# Fitting a helical minibinder to a surface of strands and loops

A protein surface made of strands and loops poses a mixed chemical problem. Nonpolar side chains lie beside carboxylates and exposed backbone groups, so a partner must cover the former while replacing any water it strips from the latter. The site considered here, on the folate-pathway enzyme 2-amino-4-hydroxy-6-hydroxymethyldihydropteridine diphosphokinase, was of this kind, and its partner was a helical minibinder of 63 residues.

Target sequence: MEPKVVEAYVGLGSNFGDRESFLQQAVSKLDSHPHISVIASSSIFETEPVGYLDQDSFLNMVIQMDTSLEPEPLLDTLLAIEKELGRTREIRWGPRTIDLDLLLYGRESINTPTLTVPHPRMTERAFVMVPLVELVHRSQDALFASLTEQLEKLEGKEGVTLWKKTQLLKESGLFAN

Starting binder: MRRLLRYMRIRAVLFRRTLARLEQAKAAGVDPEVVDAAIARAIRFHERFERWARRELRRLRRQ

Co-folded model of the target and the binder:
């Protein structure tokens, strides 16, 4: 019986330390996972900090990947990578070495006590929507067309600026470092 | 041994999907040189995995 594989999208953010290095390490840990293959990454965008004073701005990006993990084990994997890279979730709006959020899991709607997919309020957050739509705007998929239209109407986009353009976005392929 | 064989099947599916997605990117107008480089990287990764998996399979058969 052939294993089921699902297309998923993960949001990544960092506002502490060597932000790009943390993003890169997180992508590398995902791509090296036995049940995950990273397919493409968005450009890295910069957004203004929220919360504690004297923080660097956030760097945000989104990746497209294939996985044979079910949603809950995938969430567990994301949380484990955050912990390995030194993230604590004890301080709301505090420094974040890395933040990994499951945005989409195939075309599924998931609503359990531990997991909500599509990610809650993602369509209201420019720092998620800008990189996500960058990855998917050329798709004929109805969900992605809807996300593209929602981004056009979204407030706060001007606070999300290109920080580093990825070679993968230009050519739509594997992650380039 | 059963876990290793399942793992090999999972990696084979992921590899085939990666190649299919890269061919789709090429058909959609992505620069062929970039796509071909990505295909080569995917193949090298899969070949390293296959070599490791075959060595592990031989080890387990000796037990």
């Amino acid at each position: 019986m052939e294993p089921k594989v699902v297309e998923a999208y993960v949001g990544l953010g960092s506002n502490f330390g060597d932000r790009e290095s943390f993003l890169q390490q997180a992508v590398s840990k995902l791509d090296s996972h036995p049940h995950i293959s990273v397919i493409a990454s968005s450009s890295i965008f910069e957004t203004e900090p929220v919360g504690y004073l004297d923080q660097d701005s956030f760097l945000n990006m989104v990746i497209q990947m294939d996985t044979s993990l079910e949603p809950e084990p995938l969430l567990d994997t994301l949380l484990a990578i955050e912990k390995e890279l030194g993230r604590t979730r004890e301080i709301r709006w505090g420094p974040r070495t890395i933040d990994l959020d499951l945005l989409l899991y195939g075309r599924e709607s998931i609503n359990t006590p531990t997991l909500t997919v599509p990610h809650p309020r993602m369509t209201e957050r420019a720092f998620v929507m800008v990189p996500l739509v960058e990855l998917v705007h050329r798709s004929q998929d109805a969900l992605f067309a809807s996300l593209t239209e929602q981004l056009e109407k979204l407030e706060g986009k001007e606070g999300v600026t290109l920080w580093k353009k990825t070679q993968l976005l230009k050519e739509s392929g594997l992650f380039a470092n | 041994m059963r876990r290793l064989l399942r793992y090999m099947r999972i990696r084979a599916v992921l590899f085939r999907r990666t190649l299919a997605r890269l061919e789709q990117a090429k058909a959609a107008g992505v620069d062929p040189e970039v796509v071909d480089a990505a295909i080569a990287r995917a193949i090298r990764f899969h070949e390293r995995f296959e070599r490791w998996a075959r060595r592990e399979l031989r080890r387990l058969r000796r037990q």

However reasonable they may look, the structures and binding effects described here were all computed, and none was measured.

In the starting model, the binder's first helix ran from the target's Pro3 and His33–His35 loop, across its Val5, Ile36 and Ser37, to its Ile39 and the acidic Glu7 and Asp66. Each design below changed binder residues in the parent sequence, meaning the best design up to that point, and was judged against it.

## The loop around target Pro34 and its surroundings

The first design, Arg11Gln/Ala25Leu, was expected to be a weaker binder and was set aside. Binder Arg11 had rested on target Pro34 and hydrogen-bonded to the backbone of His33, Pro34 and Ile36, whereas binder Ala25 had no lasting contact. A shorter, neutral glutamine may have served that backbone less well, but the variant could not be placed reliably on the target, so neither new side chain could be assessed.

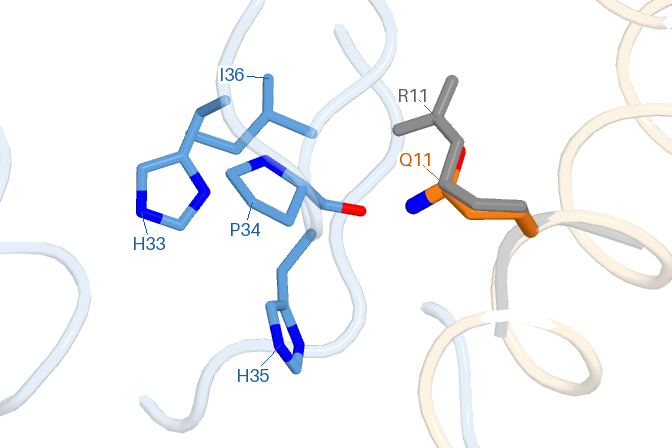
Arg11Gln is laid onto the parent's pose, with the old side chain gray, the new one orange, and target His33, Pro34, His35 and Ile36 blue. Throughout, dashed lines are the polar contacts of just the one model drawn; the description keeps to bonds found in a majority of the models.

Ile10Gln/Arg41Ile was also predicted to impair binding. Binder Ile10 had lain against target Pro3 and His35, while binder Arg41 only grazed target Phe175. No dependable model of the complex emerged. A polar amide may have been a poor substitute for hydrocarbon beside those rings, although the change at position 41 could have contributed.

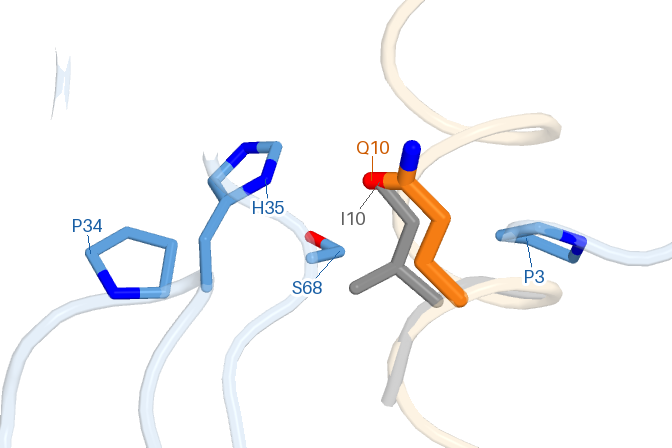
Ile10Gln is superimposed on the parent's pose near target Pro3, Pro34, His35 and Ser68.

Leu22Phe/Phe45Lys gave a far better predicted binder and became the parent sequence. On the binder's second helix, Phe45 had made no consistent contact, but Lys45 formed a salt bridge with target Asp31 and a hydrogen bond to its backbone. On the first helix, Leu22 had brushed target Leu169's neighbourhood at Leu174, whereas Phe22 settled against Leu169 itself. Binder Thr18 also gained contact with target Ile39. A new polar anchor on the second helix plausibly mattered, though the two changes were not separated.

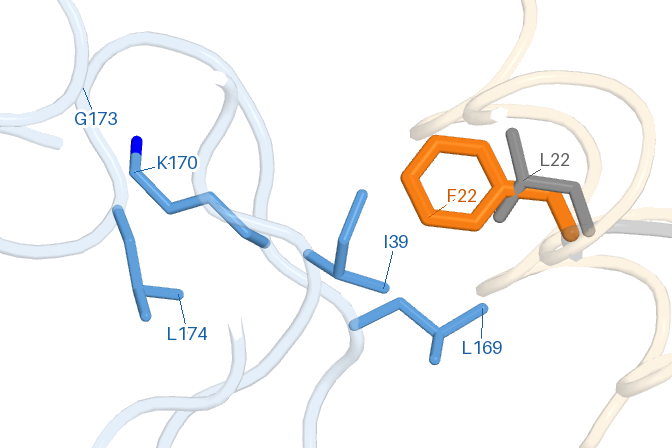
Leu22Phe is shown among target Ile39, Leu169, Lys170 and Leu174.

## The central strands and their flanks

Leu14Val/Arg41Leu was expected to hurt binding severely. In the middle of the binder's first helix, Leu14 had fitted against target Val5, His35, Ile36, Ser37 and Asp66, and binder Arg41 had leaned on target Glu171. The variant had no reliable bound arrangement. Valine is nonpolar but shorter than leucine and branched closer to the backbone, so it probably could not fill the same space.

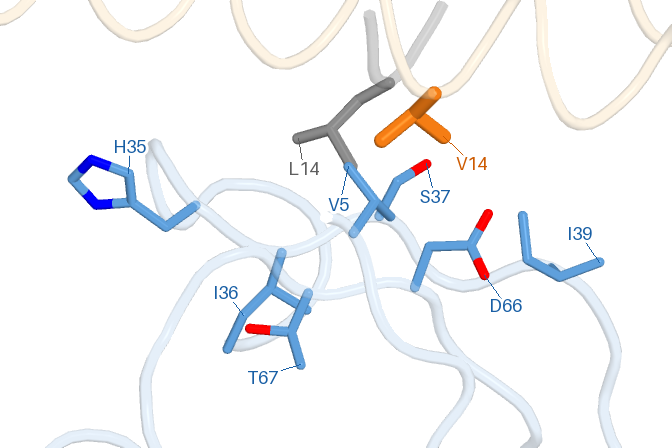
Leu14Val appears with target Val5, His35, Ile36, Ser37 and Asp66.

With Arg6Glu/Arg11Tyr, the design was a poorer predicted binder. Binder position 6 had no stable contact before or after. Tyr11 still covered target Pro34 but lacked the arginine's hydrogen bonds to the target backbone. The binder shifted, gaining some contacts while its Val13 and Leu14 left target Val5. Together with the glutamine variant, this suggested that the loop was better suited by a long, flexible hydrogen-bond donor.

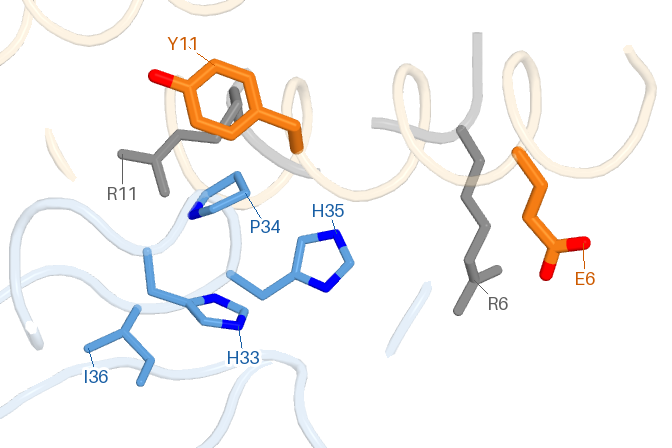
Arg11Tyr and Arg6Glu are shown with target His33, Pro34, His35 and Ile36.

Arg17Ala/Phe22Leu was predicted to impair binding. Binder Ala17 still touched target Val5 but could not keep the arginine's salt bridge to Asp66, and binder position 22 exchanged target Leu169 for Ile39. The pose moved, separating binder Ile10 from target Pro3 and binder Leu14 from target Ser37. New contacts, including a salt bridge from binder Arg48 to target Glu171, apparently did not compensate.

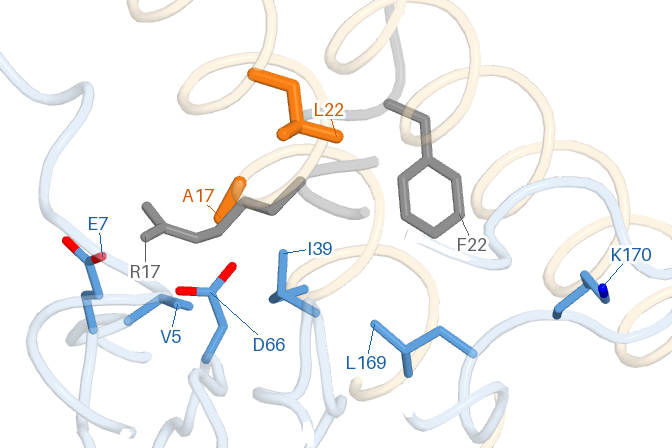
Arg17Ala and Phe22Leu are drawn with target Val5, Ile39, Asp66 and Leu169.

The design carrying Leu14Ala/Arg17Tyr was expected to be a much weaker binder. It could not be positioned with confidence, so any explanation rested on the parent sequence. A methyl group was unlikely to span the patch that binder Leu14 had covered, and a neutral tyrosine could not form a salt bridge with target Asp66.

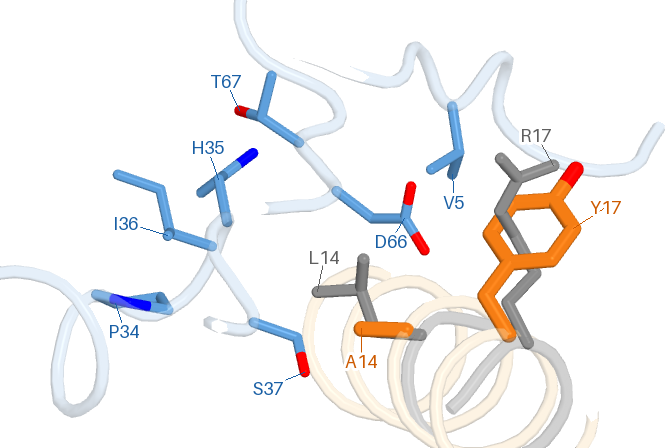
Leu14Ala and Arg17Tyr are laid onto the parent's pose beside target Val5, His35, Ile36 and Asp66.

Leu14Ser/Arg17Val likewise produced a far poorer predicted binder, again without a trustworthy pose. Serine put a small polar group in place of the central leucine, and valine removed the reach and charge of binder Arg17. Both also favor helices less than the residues they replaced, which may have added to the cost. The parent sequence remained the Leu22Phe/Phe45Lys design.

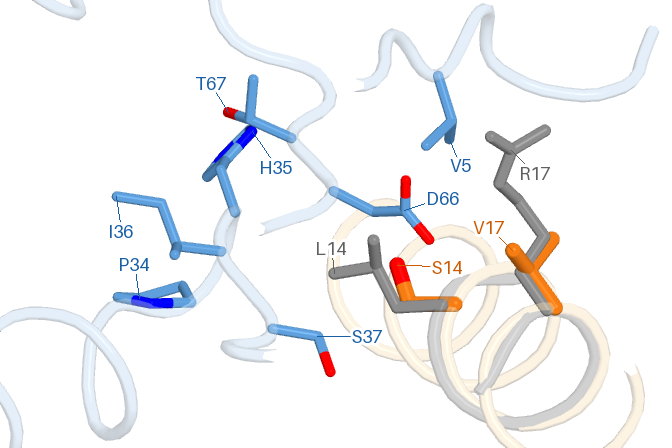
Leu14Ser and Arg17Val are overlaid on the parent's pose with target Val5, Ile36, Ser37 and Asp66.

## The surface near target Pro3 and Val5

Ile10Ala/Val30Asn was predicted to improve binding, and both changes were carried forward. The smaller Ala10 kept contact with target Pro3 but released His35. In the binder's connecting loop, where Val30 had lacked a regular partner, Asn30 hydrogen-bonded to the backbone of target Leu169. As the binder resettled, its Arg17 gained a hydrogen bond to the backbone of target Val5, while its Arg11 lost those to target His33 and Ile36. The benefit could have come from the new seating, the loop contact or both.

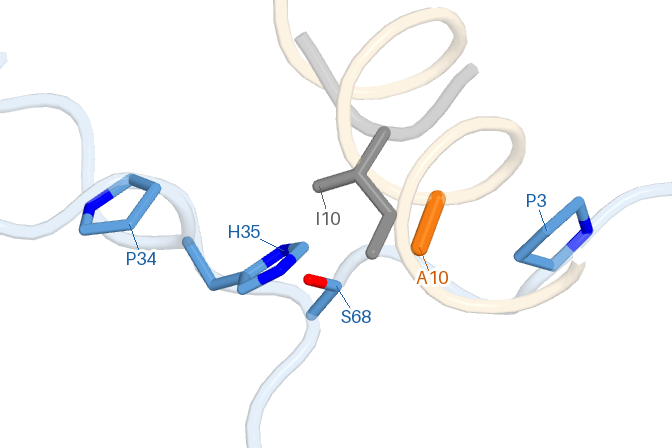
Ile10Ala is shown beside target Pro3, Pro34, His35 and Ser68.

Ala10Phe/Gln24Lys was expected to hurt greatly. Binder position 24 stayed clear of the target, but Phe10 traded target Pro3 for a broad patch comprising Val5, Pro34, His35, Ile36, Thr67 and Ser68. The pose changed, and binder Arg11 lost both its packing and its backbone hydrogen bond at target Pro34. The ring seemed to win its contacts by displacing the helix, a reminder that a well-surrounded side chain need not mean a better interface.

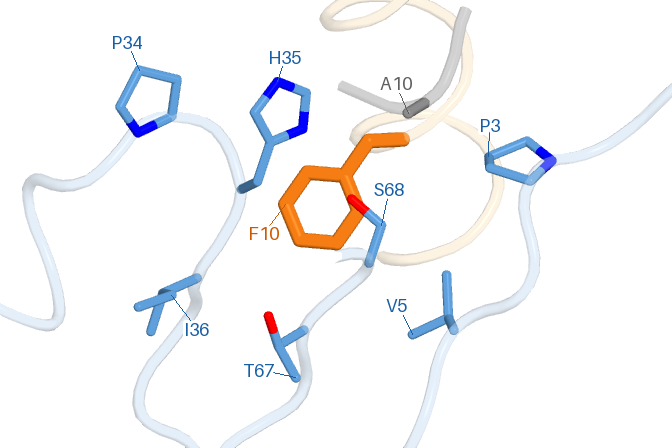
Ala10Phe appears among target Pro3, Val5, Pro34, His35, Thr67 and Ser68.

Ala10Gly/Leu14Glu was a far poorer predicted binder, for which no convincing complex was found. Glycine removed the methyl group facing target Pro3 and may have loosened the helix. Glutamate placed a negative charge where binder Leu14 had met target Val5, Ile36 and Asp66, probably incurring both desolvation and repulsion.

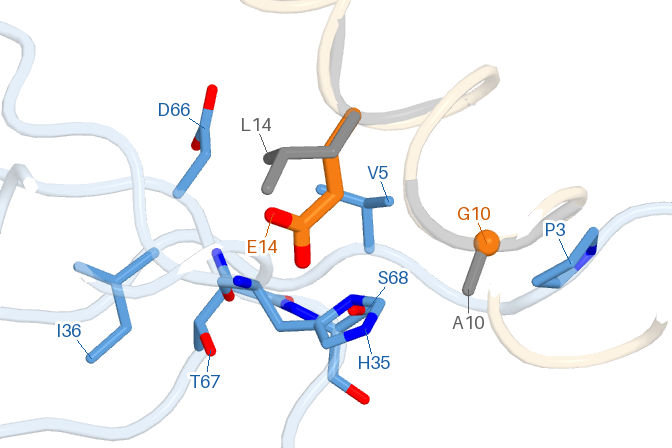
Leu14Glu and Ala10Gly are laid onto the parent's pose near target Pro3, Val5, Ile36 and Asp66.

The Tyr7Gln/Val13Leu design was expected to be a stronger binder and took over as the parent sequence. Binder Tyr7 had lain against target His35, which Gln7 only skimmed. Binder Val13 had touched target Pro3 and Val5, whereas Leu13 reached Lys4 and Val5. Elsewhere, binder Arg21 and Asn30 gained packing against target Asp66 and Leu169, respectively, and binder Arg16 lost its salt bridge to target Glu2. Leucine's length and preference for helices may have helped, but this mixed exchange gave no clear explanation.

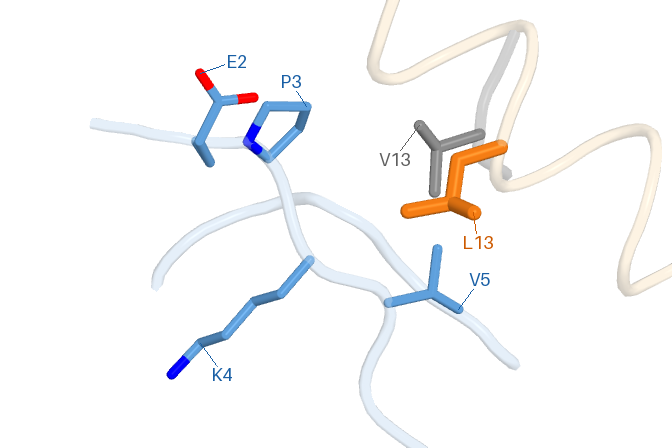
Val13Leu is drawn with target Glu2, Pro3, Lys4 and Val5.

Arg6Tyr/Ala10Phe was predicted to impair binding sharply. Where binder Arg6 had made only glancing contact, Tyr6 met target Pro3 and His35, and Phe10 extended from target Pro3 to Val5, His35, Thr67 and Ser68. The binder shifted, however, and its Leu14 came away from target His35 and Ile36. Phe10 had now accompanied a large predicted loss alongside two different changes, which pointed to excess bulk at this position.

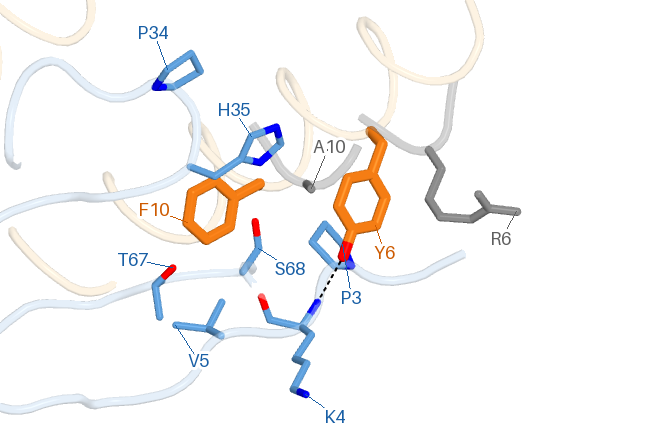
Ala10Phe and Arg6Tyr are shown with target Pro3, Val5, His35, Thr67 and Ser68.

## From the central strands toward target Ile39 and the C-terminal tail

Ala12Met/Phe22Leu left predicted binding about the same and was not adopted. Neither residue at binder position 12 engaged the target. By this stage Phe22 only brushed target Val38, Ile39, Leu174 and Phe175, and its replacement rested on Leu174. An aromatic ring thus appeared dispensable in this background, hinting that Lys45 had supplied much of the earlier gain from Leu22Phe/Phe45Lys.

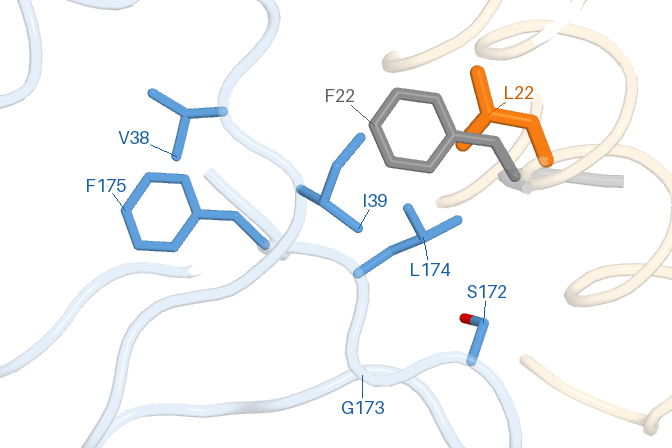
Phe22Leu appears near target Val38, Ile39, Leu174 and Phe175.

Leu14Ala/Asn30Asp was expected to yield a much weaker binder. No secure pose was obtained. The changes cut back the binder's central leucine and put a charge on the loop residue that had adjoined target Leu169. Given the other substitutions at position 14, lost nonpolar bulk was the likelier cause.

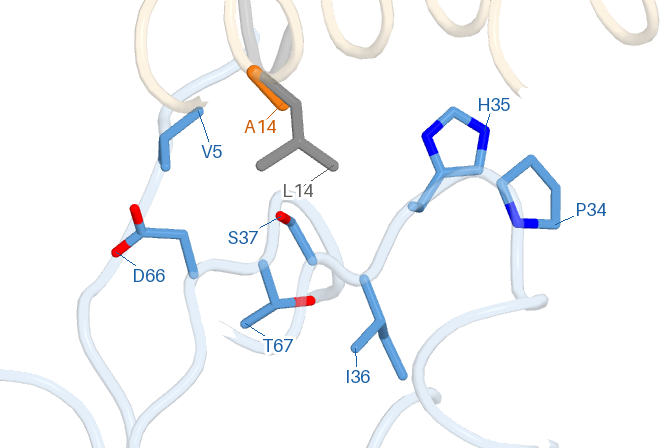
Leu14Ala is superimposed on the parent's pose among target Val5, His35, Ile36, Ser37 and Asp66.

Leu14Ser/Gln24Asn was also predicted to impair binding heavily, and its placement was uncertain. Binder Gln24 had scarcely reached target Ser172, and asparagine preserved its amide chemistry. With so mild a companion change, this design was especially suggestive that serine could not stand in for Leu14 against target Val5 and Ile36.

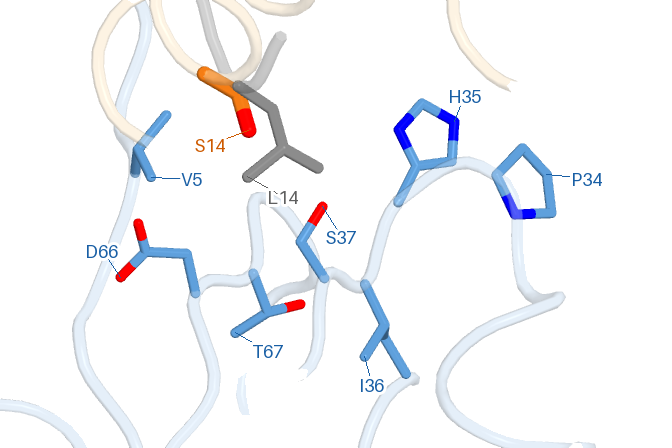
Leu14Ser is shown with target Val5, His35, Ile36, Ser37 and Asp66.

Gln7His/Arg17Lys was expected to make little difference, and the parent sequence was retained. Binder Lys17 stayed against target Val5 but lost the arginine's hydrogen bond to that backbone and its salt bridge to Asp66. Meanwhile, binder His7 turned a faint contact with target His35 into a hydrogen bond. Either the gain offset the losses, or a long cationic side chain was sufficient at position 17.

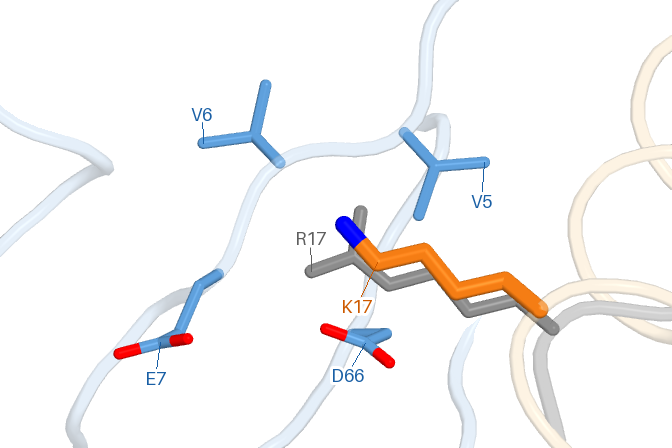
Arg17Lys is drawn beside target Val5, Val6, Glu7 and Asp66.

Arg21Gln/Asn30Thr was a comparable predicted binder and was not carried forward either. Binder Arg21 had formed salt bridges with target Glu7 and Asp66. Gln21 gave these up, but hydrogen-bonded to Asp66 and remained against target Ile39, which binder Thr18 now touched as well. Binder Thr30 only grazed target Leu169, Lys170 and Glu171. Exposed salt bridges often contribute little because water competes for the charges, which could explain this tolerance.

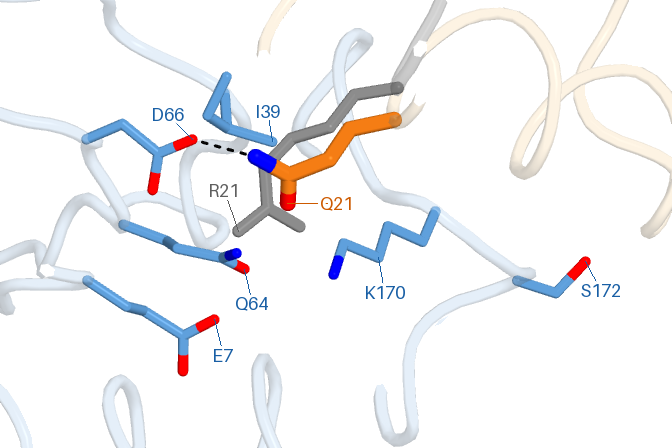
Arg21Gln appears with target Glu7, Ile39, Gln64 and Asp66.

Arg9Val/Ala25Leu was expected to help, and both changes were kept. Binder Arg9 had hovered at the edge of target Glu2 and Pro3, whereas Val9 sat against the proline ring. Binder Ala25 had hardly touched target Ser172, whereas Leu25 reached Ile39. Binder Leu13 also moved from target Lys4 and Val5 to Pro3. Added nonpolar contact at both ends of the helix's binding face was a plausible cause. Leu25 had also appeared in the first design, whose predicted loss therefore seemed more likely to reflect Arg11Gln, although the backgrounds differed.

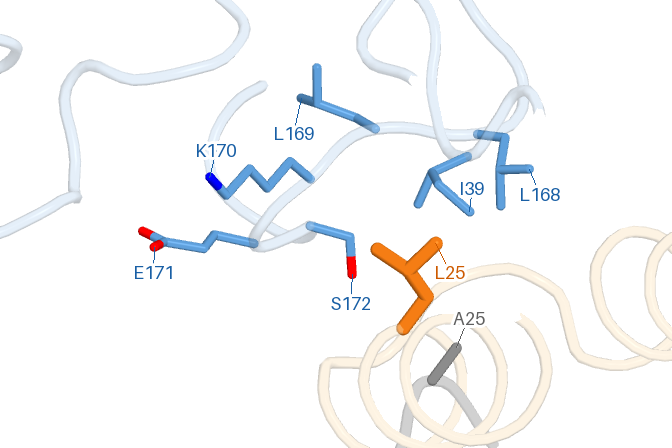
Ala25Leu is shown among target Ile39, Leu168, Leu169 and Ser172.

## The interface as a whole

That last design was the best overall and a far better predicted binder than the starting sequence, with a confidently modelled interface. It carried Tyr7Gln/Arg9Val/Ile10Ala/Val13Leu/Leu22Phe/Ala25Leu/Val30Asn/Phe45Lys.

Final binder: MRRLLRQMVARALLFRRTLARFEQLKAAGNDPEVVDAAIARAIRKHERFERWARRELRRLRRQ

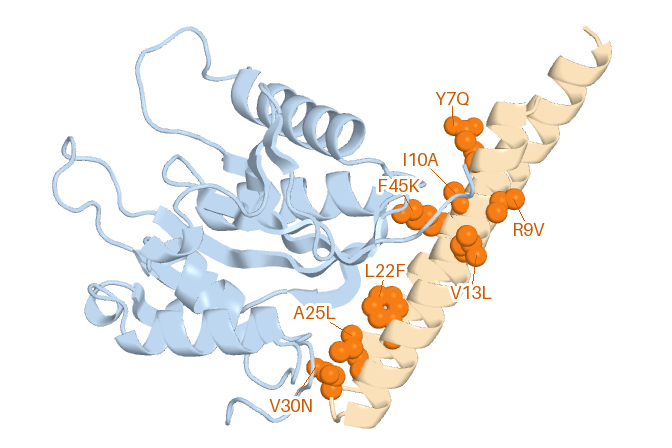
The final complex is shown with the target pale blue, the binder pale orange, and side chains that differ from the start as orange spheres.

Because every design combined two changes, preferences at single positions remained inferences. Most consistently, the predictions favored leucine at binder position 14, seated against target Val5, His35, Ile36, Ser37 and Asp66. They favored nonpolar groups on either side of it: binder Val9, a small Ala10 and Leu13 around target Pro3, and binder Phe22 and Leu25 over target Ile39. Leucine appeared acceptable at position 22 in a late background.

Polar partners completed the preferred arrangement. Binder Arg11 hydrogen-bonded to the backbone of target Pro34, and binder Thr18 to target Ser37. Binder Lys45 ended by bonding to the backbone of target Asp31, His33 and Ile36, with binder Phe49 beside target Pro34. Binder Asn30 and Val34 held the target's tail around Leu168. Near target Glu7 and Asp66, long hydrogen-bond donors suited binder positions 17 and 21, where arginine was retained but lysine and glutamine, respectively, seemed tolerated.

The predictions argued against shorter, polar or acidic replacements for binder Leu14, an aromatic ring at position 10, and glutamine or tyrosine in place of Arg11. They favored extending contact at the margins while keeping the central leucine seated and the target's exposed backbone supplied with hydrogen bonds.